The binder covers a patch of its target where strands, a helix and several loops meet. Part of the patch is greasy, with proline, leucine and aromatic side chains, and acidic residues are scattered around it. The target is TsaE, the tRNA threonylcarbamoyladenosine biosynthesis protein, from Rhodocyclales. The binder is a 66-residue minibinder that lays two helices, joined by a loop, across this patch.

Target sequence: MRTFLPDEQSTLDAGSAIANLIRGAALFRPPGFQIRLVGDLGAGKTTLVRGVLRGLGYLGRVKSPTYPLLETYHVDSVTVAHFDLYRLEAPSGFAEAGFEEVFAGEGIRFVEWPDRAGSLLPPADWIVTLQAQPPEGRVLDISGLTTVGCDALAALKL

Starting design: SSSSSESAAERRERRYIRIQIRYLIRQLKRRPDLLPEERQERLQAIRELVERGGGYTMAEVERELQ

Backbone model:
Amino acid sequence: MRTFLPDEQSTLDAGSAIANLIRGAALFRPPGFQIRLVGDLGAGKTTLVRGVLRGLGYLGRVKSPTYPLLETYHVDSVTVAHFDLYRLEAPSGFAEAGFEEVFAGEGIRFVEWPDRAGSLLPPADWIVTLQAQPPEGRVLDISGLTTVGCDALAALKL
Amino acid sequence: SSSSSESAAERRERRYIRIQIRYLIRQLKRRPDLLPEERQERLQAIRELVERGGGYTMAEVERELQ
Repeated sequence: MRTFLPDEQSTLDAGSAIANLIRGAALFRPPGFQIRLVGDLGAGKTTLVRGVLRGLGYLGRVKSPTYPLLETYHVDSVTVAHFDLYRLEAPSGFAEAGFEEVFAGEGIRFVEWPDRAGSLLPPADWIVTLQAQPPEGRVLDISGLTTVGCDALAALKL
Repeated sequence: SSSSSESAAERRERRYIRIQIRYLIRQLKRRPDLLPEERQERLQAIRELVERGGGYTMAEVERELQ
């Protein structure tokens, strides 16, 4: 699925549509659902996550995690884990801390900069690519990688 | 709707907070070359996580850093 998002608000709205899908298809039920976010700095990855969280009813501040690598949210009975692995110094530190536990069982996982973890991430259900299209737009591309991911993508209404 | 004092989701969040704190403690111990401001940023992140109820105290964090 590929679509053009003309501005920040349209990125937030795409996030809200994903939130509706998460609830309607119960994607948070075990084994959970992993979304990898690919794009350059400022391409709208965190804005998309914010749109999802707002669509689930979260009213607080949403920013990409920094040194802790992870931010967690519990909203509308959904657990959301937001990783930003930009500052991950070595994959071994990821494993030693036990971050792989966050990918097990119930929950929705967003992973920014997934390549920084190498092979330590379990397979994703979606890859979401955001590519800036100046002056303020971006192209959103969503690919399903698992049967559950493909079925969810077919039900998504942007 | 549950009236439990701690739900499964709350127990899971506490586990995840502890993982983040342990990660940051290890970074601080492995990087003695960090500038004071860089160390303070990581310590501030730890304080915020402790305040969220991860079962760590700042006294415990300080002991692990020594």

On the target, the greasy part includes Y67, P68, L69, L70, A97, F99 and V102, while E71, E89, E96, E101 and E106 supply negative charge. The binder answers with both kinds of chemistry. From helix 1, I19, Y23 and L24 rest on the greasy part, and from helix 2, A45 and L49 cover P68. Arginines R12, R15, R30, R31 and R52 form salt bridges with the acidic residues.

Structures and outcomes alike are computed: each verdict on binding reflects how a structure prediction model rates the variant's interface, not a measurement. Each round tests a change on the incumbent, the best design so far.

### Round 1: I19Y

Judged against the incumbent, the I19Y variant's predicted hold on the target is much looser, so the starting design stays. I19 sits mid-helix 1, against A97, G98, F99 and E101 of the target. Y19 keeps all of those neighbors, and adds V102 and an H-bond to E101. The contacts therefore don't explain the drop. One possible reason is that the bulkier tyrosine fits poorly in a space that suits isoleucine.

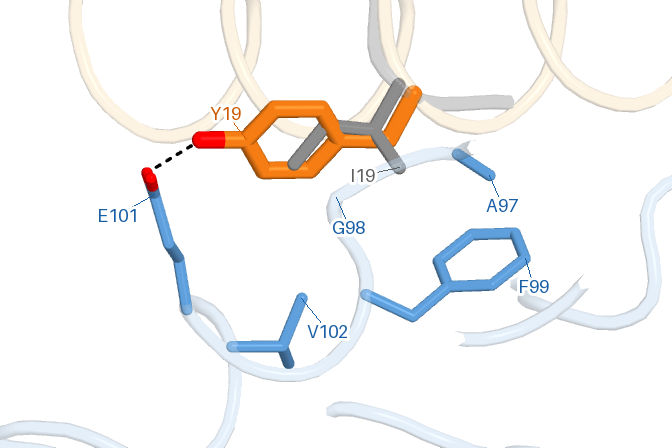
I19Y in close-up, with the old side chain in gray, the new one in orange and target residues A97, G98, F99, E101 and V102 in blue. In every panel, a dashed line is a polar contact in that particular model; the text goes by what most predictions agree on, which may be fewer bonds.

### Round 2: Y16L/R31H

In silico, Y16L/R31H should lower affinity for the target by a wide margin, and the incumbent stays. Y16, on helix 1, lies against the target's T72 and V102, and L16 still touches both. R31, in the loop between the helices, has a salt bridge with E89 of the target; H31 keeps only an H-bond there. Histidine is a weaker partner for an acid because it is mostly uncharged at neutral pH, which may contribute. The pair alone can't say which mutation costs more.

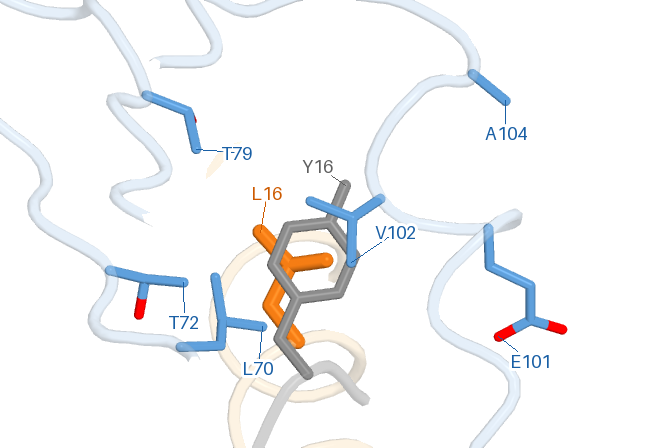
Y16L in close-up, with target residues L70, T72, T79, E101, V102 and A104.

### Round 3: I19R

I19R binding outlook: likely negative, a plain predicted loss that leaves the incumbent in place. This returns to the greasy spot on helix 1. R19 makes a salt bridge with the target's E101 and still touches A97, but I19's packing against G98 and F99 is gone. Nearby, the binder's Y23 lets go of F99, and L24 loses Y67 and P68. The likely inference is that one new charge pair doesn't repay the lost nonpolar contact.

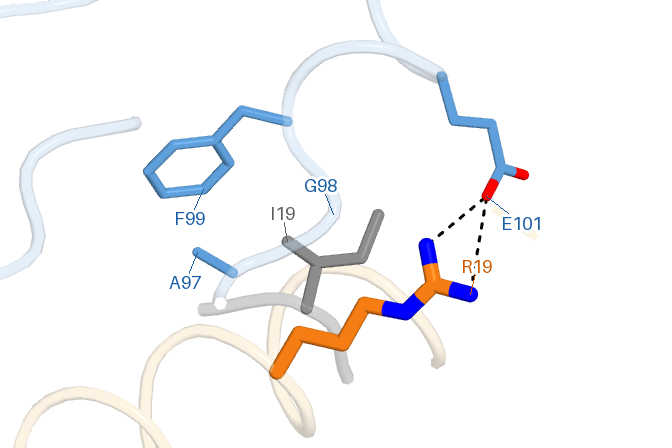
I19R in close-up, with target residues A97, G98, F99 and E101.

### Round 4: R42M/L49H

What the R42M/L49H variant does to predicted binding, relative to the incumbent, is reduce it sharply, so the mutations are dropped. Both positions are on helix 2. M42 stays against the target's Y67, just as R42 did. L49 covers P68, whereas H49 leaves it and only grazes L70 and E71. Swapping a greasy side chain for a polar one beside a proline is a plausible cause, though the two mutations came together.

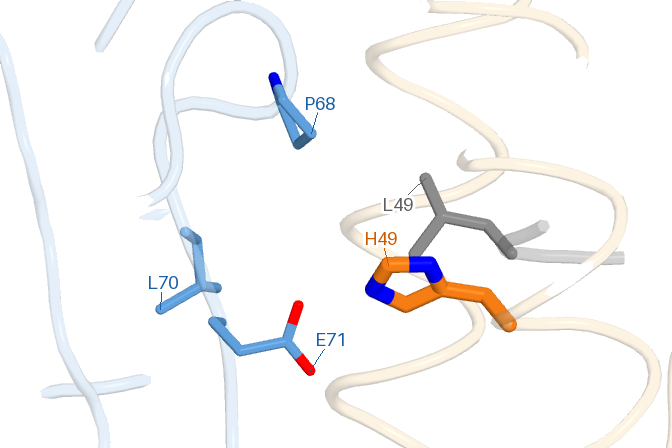
L49H in close-up, with target residues P68, L70 and E71.

### Round 5: E13S

Judged against the incumbent, the E13S variant's predicted hold on the target is neither firmer nor looser, and the incumbent is kept. E13, on helix 1, packs against H74 of the target and H-bonds to it. The shorter S13 has no lasting contact with the target, and the binder's R52 also loses its H-bond to T72. That these losses cost nothing in the prediction suggests that the E13 contact adds little here.

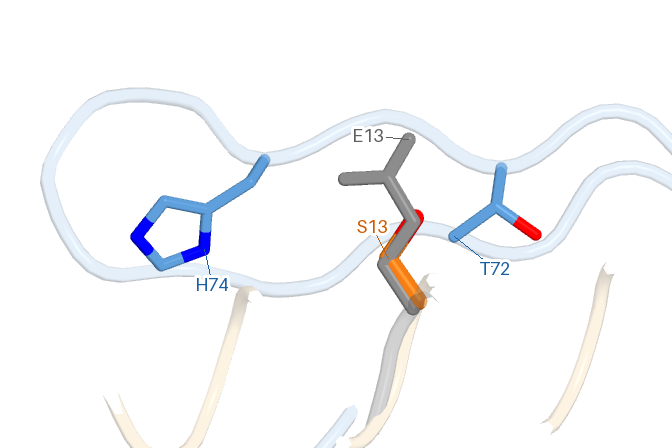
E13S in close-up, with target residues T72 and H74.

### Round 6: Y16Q/R42H

In silico, Y16Q/R42H should lower affinity for the target, a plain loss, and the incumbent remains. Q16 trades Y16's contacts with T72 and V102 for L70 and F99, plus a side-chain H-bond to the backbone of A97. On helix 2, H42 still rests on the target's Y67. The whole binder shifts, however: R12 loses its salt bridge with E106, and I19 moves off G98 and F99. Those losses may explain the result, but not which mutation sets them off.

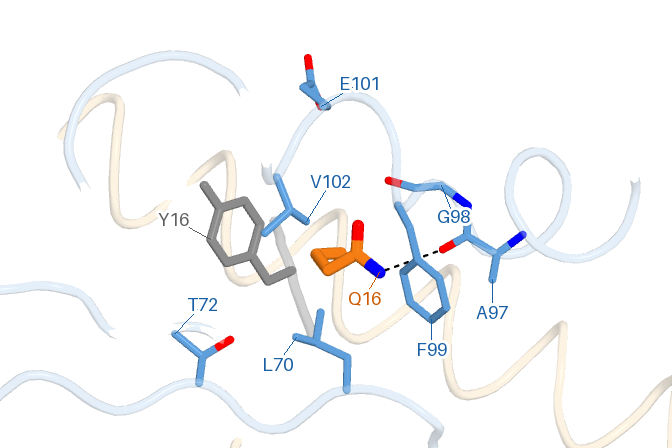
Y16Q in close-up, with target residues L70, T72, A97, G98, F99, E101 and V102.

### Round 7: L49N

L49N binding outlook: likely negative, and strongly so, which leaves the incumbent standing. Here helix 2's L49 changes alone. Leucine covers the target's P68, but the model can't settle on a placement for N49, so its contacts can't be read. Asparagine is polar and has little to offer a nonpolar proline, which is a reasonable inference for the loss.

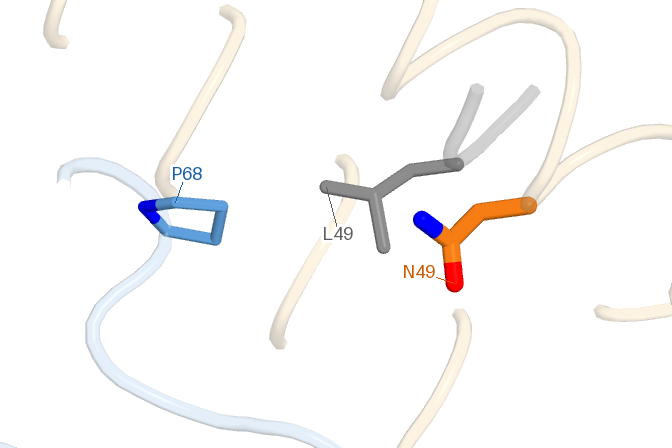
L49N in close-up, with target residue P68.

### Round 8: Y23W/R52N

What the Y23W/R52N variant does to predicted binding, relative to the incumbent, is reduce it severely; neither mutation is carried forward. Y23, on helix 1, sits among the target's L69, L88, G93, A97 and F99. R52, on helix 2, has a salt bridge with E71 and H-bonds to T72. The model is unsure where either new side chain goes. Asparagine has no charge to pair with E71, which may matter, but the larger tryptophan could be just as much to blame.

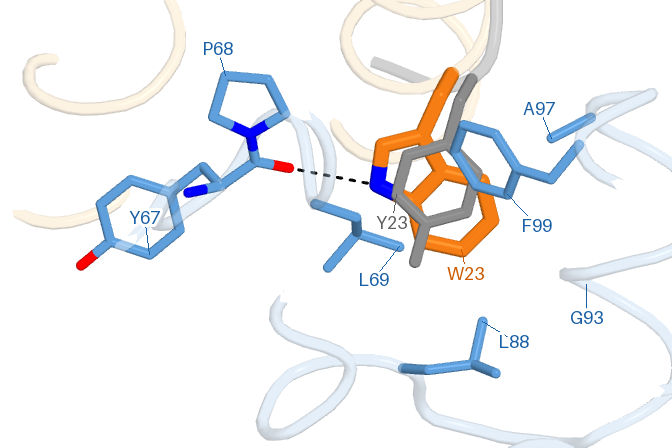
Y23W in close-up, with target residues Y67, P68, L69, L88, G93, A97 and F99.

### Round 9: E13R/L24N

Judged against the incumbent, the E13R/L24N variant's predicted hold on the target is far looser, and the incumbent stays. Both residues are on helix 1: E13 meets the target's H74, while L24 lies against Y67 and P68. Neither replacement gets a trustworthy placement. Since E13 could become serine without predicted cost, the loss of L24's greasy contact is a natural suspect. Still, the arginine is a different change from serine and isn't cleared.

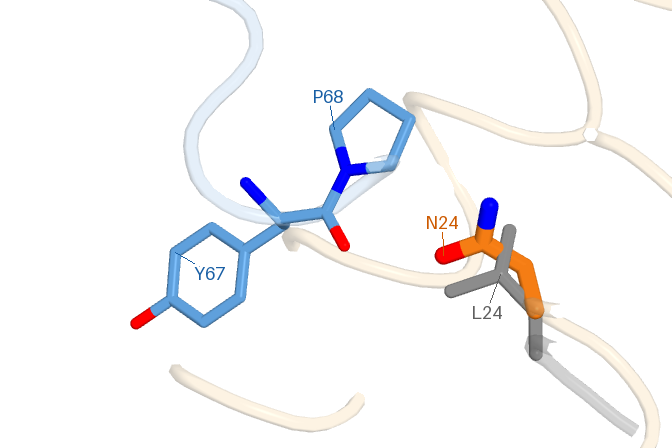
L24N in close-up, with target residues Y67 and P68.

### Round 10: Y16L

In silico, Y16L should lower affinity for the target, a plain loss, so Y16 stays in the incumbent. Alone this time, L16 touches V102 of the target but no longer T72. The binder's R12 gains side-chain H-bonds to the backbone of V102, A104 and E106, yet the prediction still falls. Losing tyrosine's ring and hydroxyl may be part of the reason. With R31H alongside, the predicted drop was larger, which hints that R31 matters too.

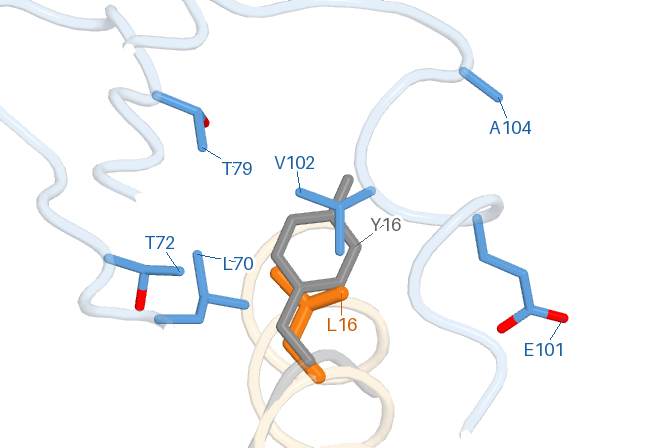
Y16L in close-up, with target residues L70, T72, T79, E101, V102 and A104.

### Round 11: E13K/I19A

E13K/I19A binding outlook: likely negative, by a large margin, and the incumbent holds its place. E13 faces the target's H74, and I19 packs among A97, G98, F99 and E101. The model finds no dependable position for K13 or A19. Alanine is much smaller than isoleucine and can cover less of this greasy spot, a probable contributor, though the lysine may share the blame.

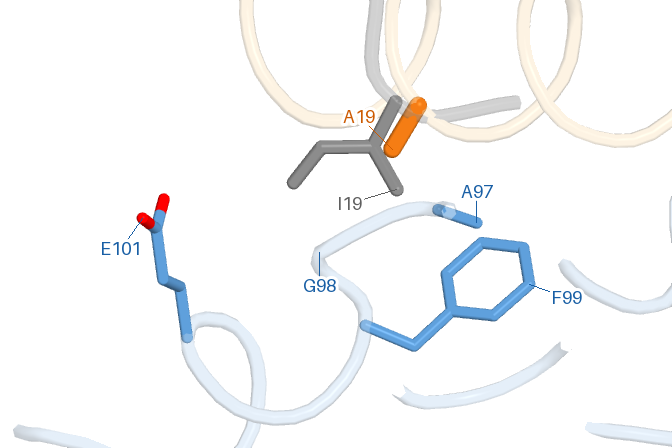
I19A in close-up, with target residues A97, G98, F99 and E101.

### Round 12: A9N/L49F

What the A9N/L49F variant does to predicted binding, relative to the incumbent, is reduce it, plainly but not drastically; the incumbent is unchanged. A9, near the start of helix 1, touches the target's H74, and N9 hardly reaches it. On helix 2, F49 keeps L49's contact with P68, but neighboring A45 loses its own, and R52 drops its H-bond to T72. Phenylalanine's bulk may crowd A45 out, though A9N could also contribute.

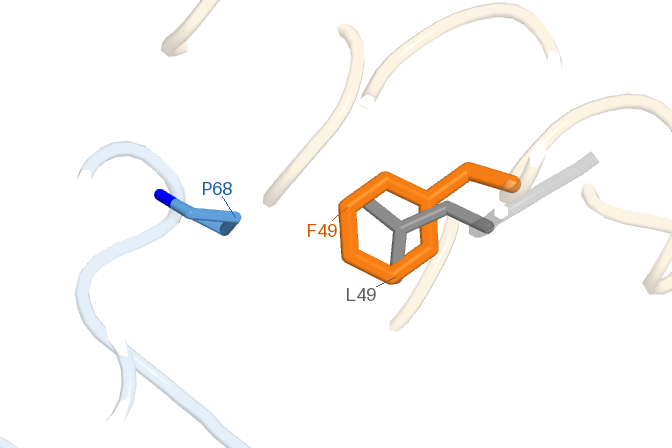
L49F in close-up, with target residue P68.

### Round 13: E41A

Judged against the incumbent, the E41A variant's predicted hold on the target is firmer, so E41A becomes the new incumbent. E41, on helix 2, both packs against the target's Y67 and H-bonds to it. A41 gives up the H-bond but keeps the packing. A small nonpolar side chain may suit the face of an aromatic ring better than a charged one, which must shed water to sit there.

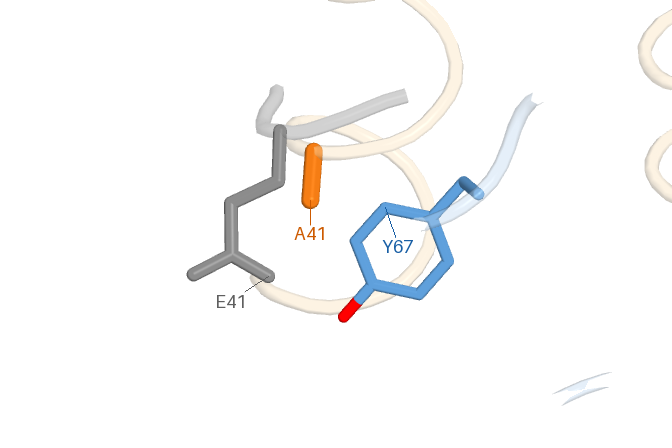
E41A in close-up, with target residue Y67.

### Round 14: Y16T/R42Y

In silico, Y16T/R42Y should raise affinity for the target, and the pair joins E41A in the incumbent. On helix 1, T16 only skims L70, T72 and V102, so it reaches the target less than Y16 did. On helix 2, Y42 stays against the target's Y67, now as one aromatic residue beside another. That pairing is a plausible source of the gain, but neither mutation was tested alone. Elsewhere, Q20 picks up a side-chain H-bond to the backbone of L70, while Y23 loses touch with G93.

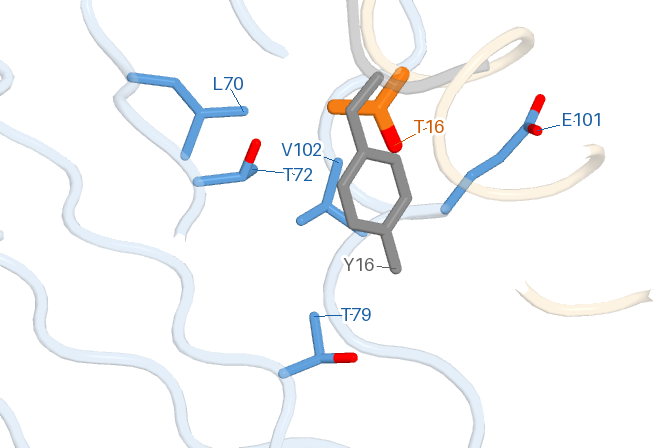
Y16T in close-up, with target residues L70, T72, T79, E101 and V102.

### Round 15: Q20N

Q20N binding outlook: likely negative, with a large predicted loss, so the incumbent keeps Q20. This helix 1 residue packs against the target's L70 and F99, and its side chain H-bonds to the backbone of L70. N20 keeps that H-bond and touches P68, but loses the packing on L70 and F99. Asparagine is shorter than glutamine, and the lost reach probably matters.

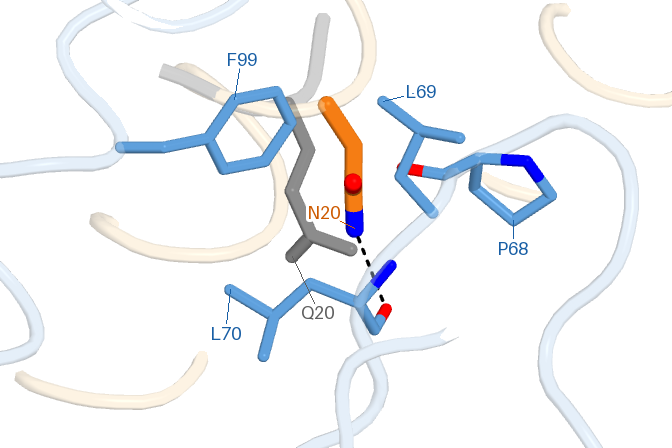
Q20N in close-up, with target residues P68, L69, L70 and F99.

### Round 16: A41E/Y42E

What the A41E/Y42E variant does to predicted binding, relative to the incumbent, is reduce it, a plain loss; A41 and Y42 remain. Both glutamates still pack against the target's Y67, and the binder's E38 gains a salt bridge with R87. Meanwhile, L24 loses its contact with Y67. Two negative charges beside an aromatic ring look like a poor trade. The result fits round 13, where removing the charge at 41 helped, but the share due to position 42 is unknown.

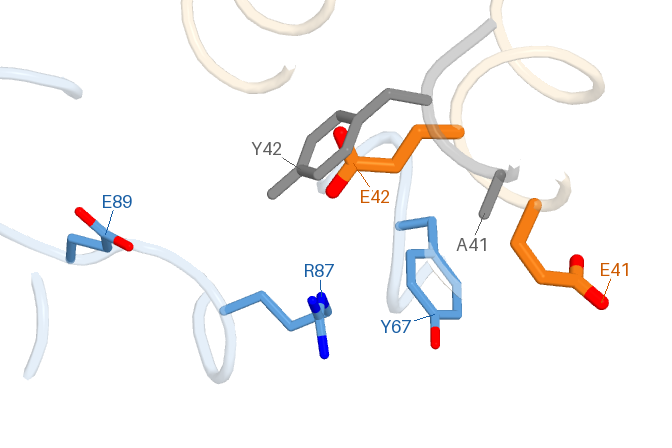
A41E and Y42E in close-up, with target residues Y67, R87 and E89.

### Round 17: R11E

Judged against the incumbent, the R11E variant's predicted hold on the target is neither firmer nor looser, and the incumbent is retained. R11 is on helix 1 but has no lasting contact with the target, and neither does E11. Its neighbor E13 swaps packing on H74 for an H-bond to T72. Reversing a charge that touches nothing would be expected to matter little, and that fits the prediction.

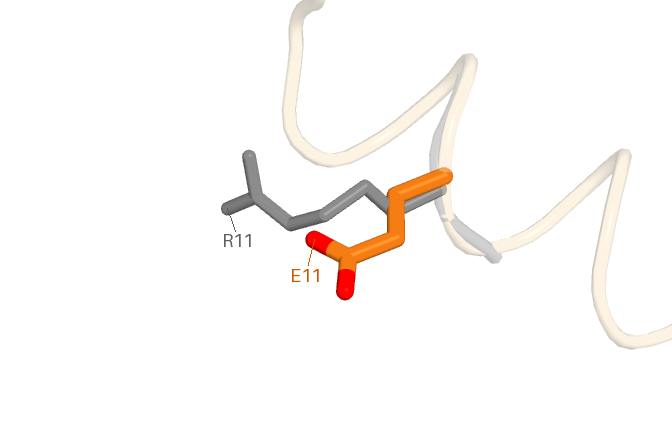
R11E in close-up; no target residue is near enough to be drawn.

### Round 18: I19L

In silico, I19L should not noticeably alter affinity for the target, and I19 stays in the incumbent. L19 keeps A97 and G98 but loses F99 and E101. Around it, R12 gives up its salt bridge with E106, while Y23 regains G93 and E38 pairs with R87. Leucine and isoleucine are both nonpolar and alike in size, which may be why the change is tolerated.

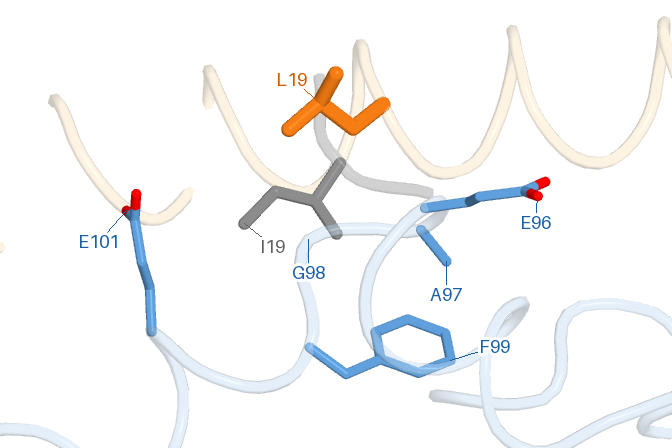
I19L in close-up, with target residues E96, A97, G98, F99 and E101.

### What this surface wants

The best design overall is the one from round 14, which carries E41A, Y16T and R42Y and is predicted to bind better than the start.

Final design: SSSSSESAAERRERRTIRIQIRYLIRQLKRRPDLLPEERQAYLQAIRELVERGGGYTMAEVERELQ

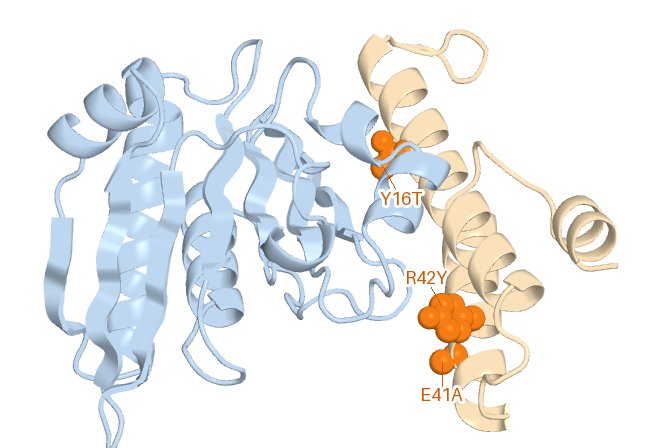
The whole final complex, with the target in pale blue, the binder in pale orange and the side chains that differ from the start as orange spheres.

The predictions favor a greasy core on helix 1. Position 19 wants a mid-sized nonpolar side chain: isoleucine and leucine fare alike, while tyrosine and arginine lose. Y23 and L24 also look worth keeping, although each was changed only alongside another residue. Position 20 favors glutamine, long enough to reach L70 and F99 while H-bonding to the backbone.

On helix 2, leucine at 49 is the best choice tried against P68. Asparagine alone is predicted to be very costly, and histidine and phenylalanine appear only in losing pairs. Facing Y67, alanine at 41 is favored over glutamate, and tyrosine at 42 belongs to an improving pair.

Position 16 is less settled. Leucine alone loses to tyrosine, while threonine has appeared only with R42Y. At 13, serine costs nothing; lysine and arginine appear only in strongly losing pairs, so they are suspect rather than condemned.

Around the rim, arginines suit the target's acidic residues. The evidence for R31 and R52 comes from paired mutations, and R12, R15 and R30 were never changed. What to avoid, on these predictions, is polar side chains against P68, charge against Y67, and trading greasy contact near F99 for a single salt bridge.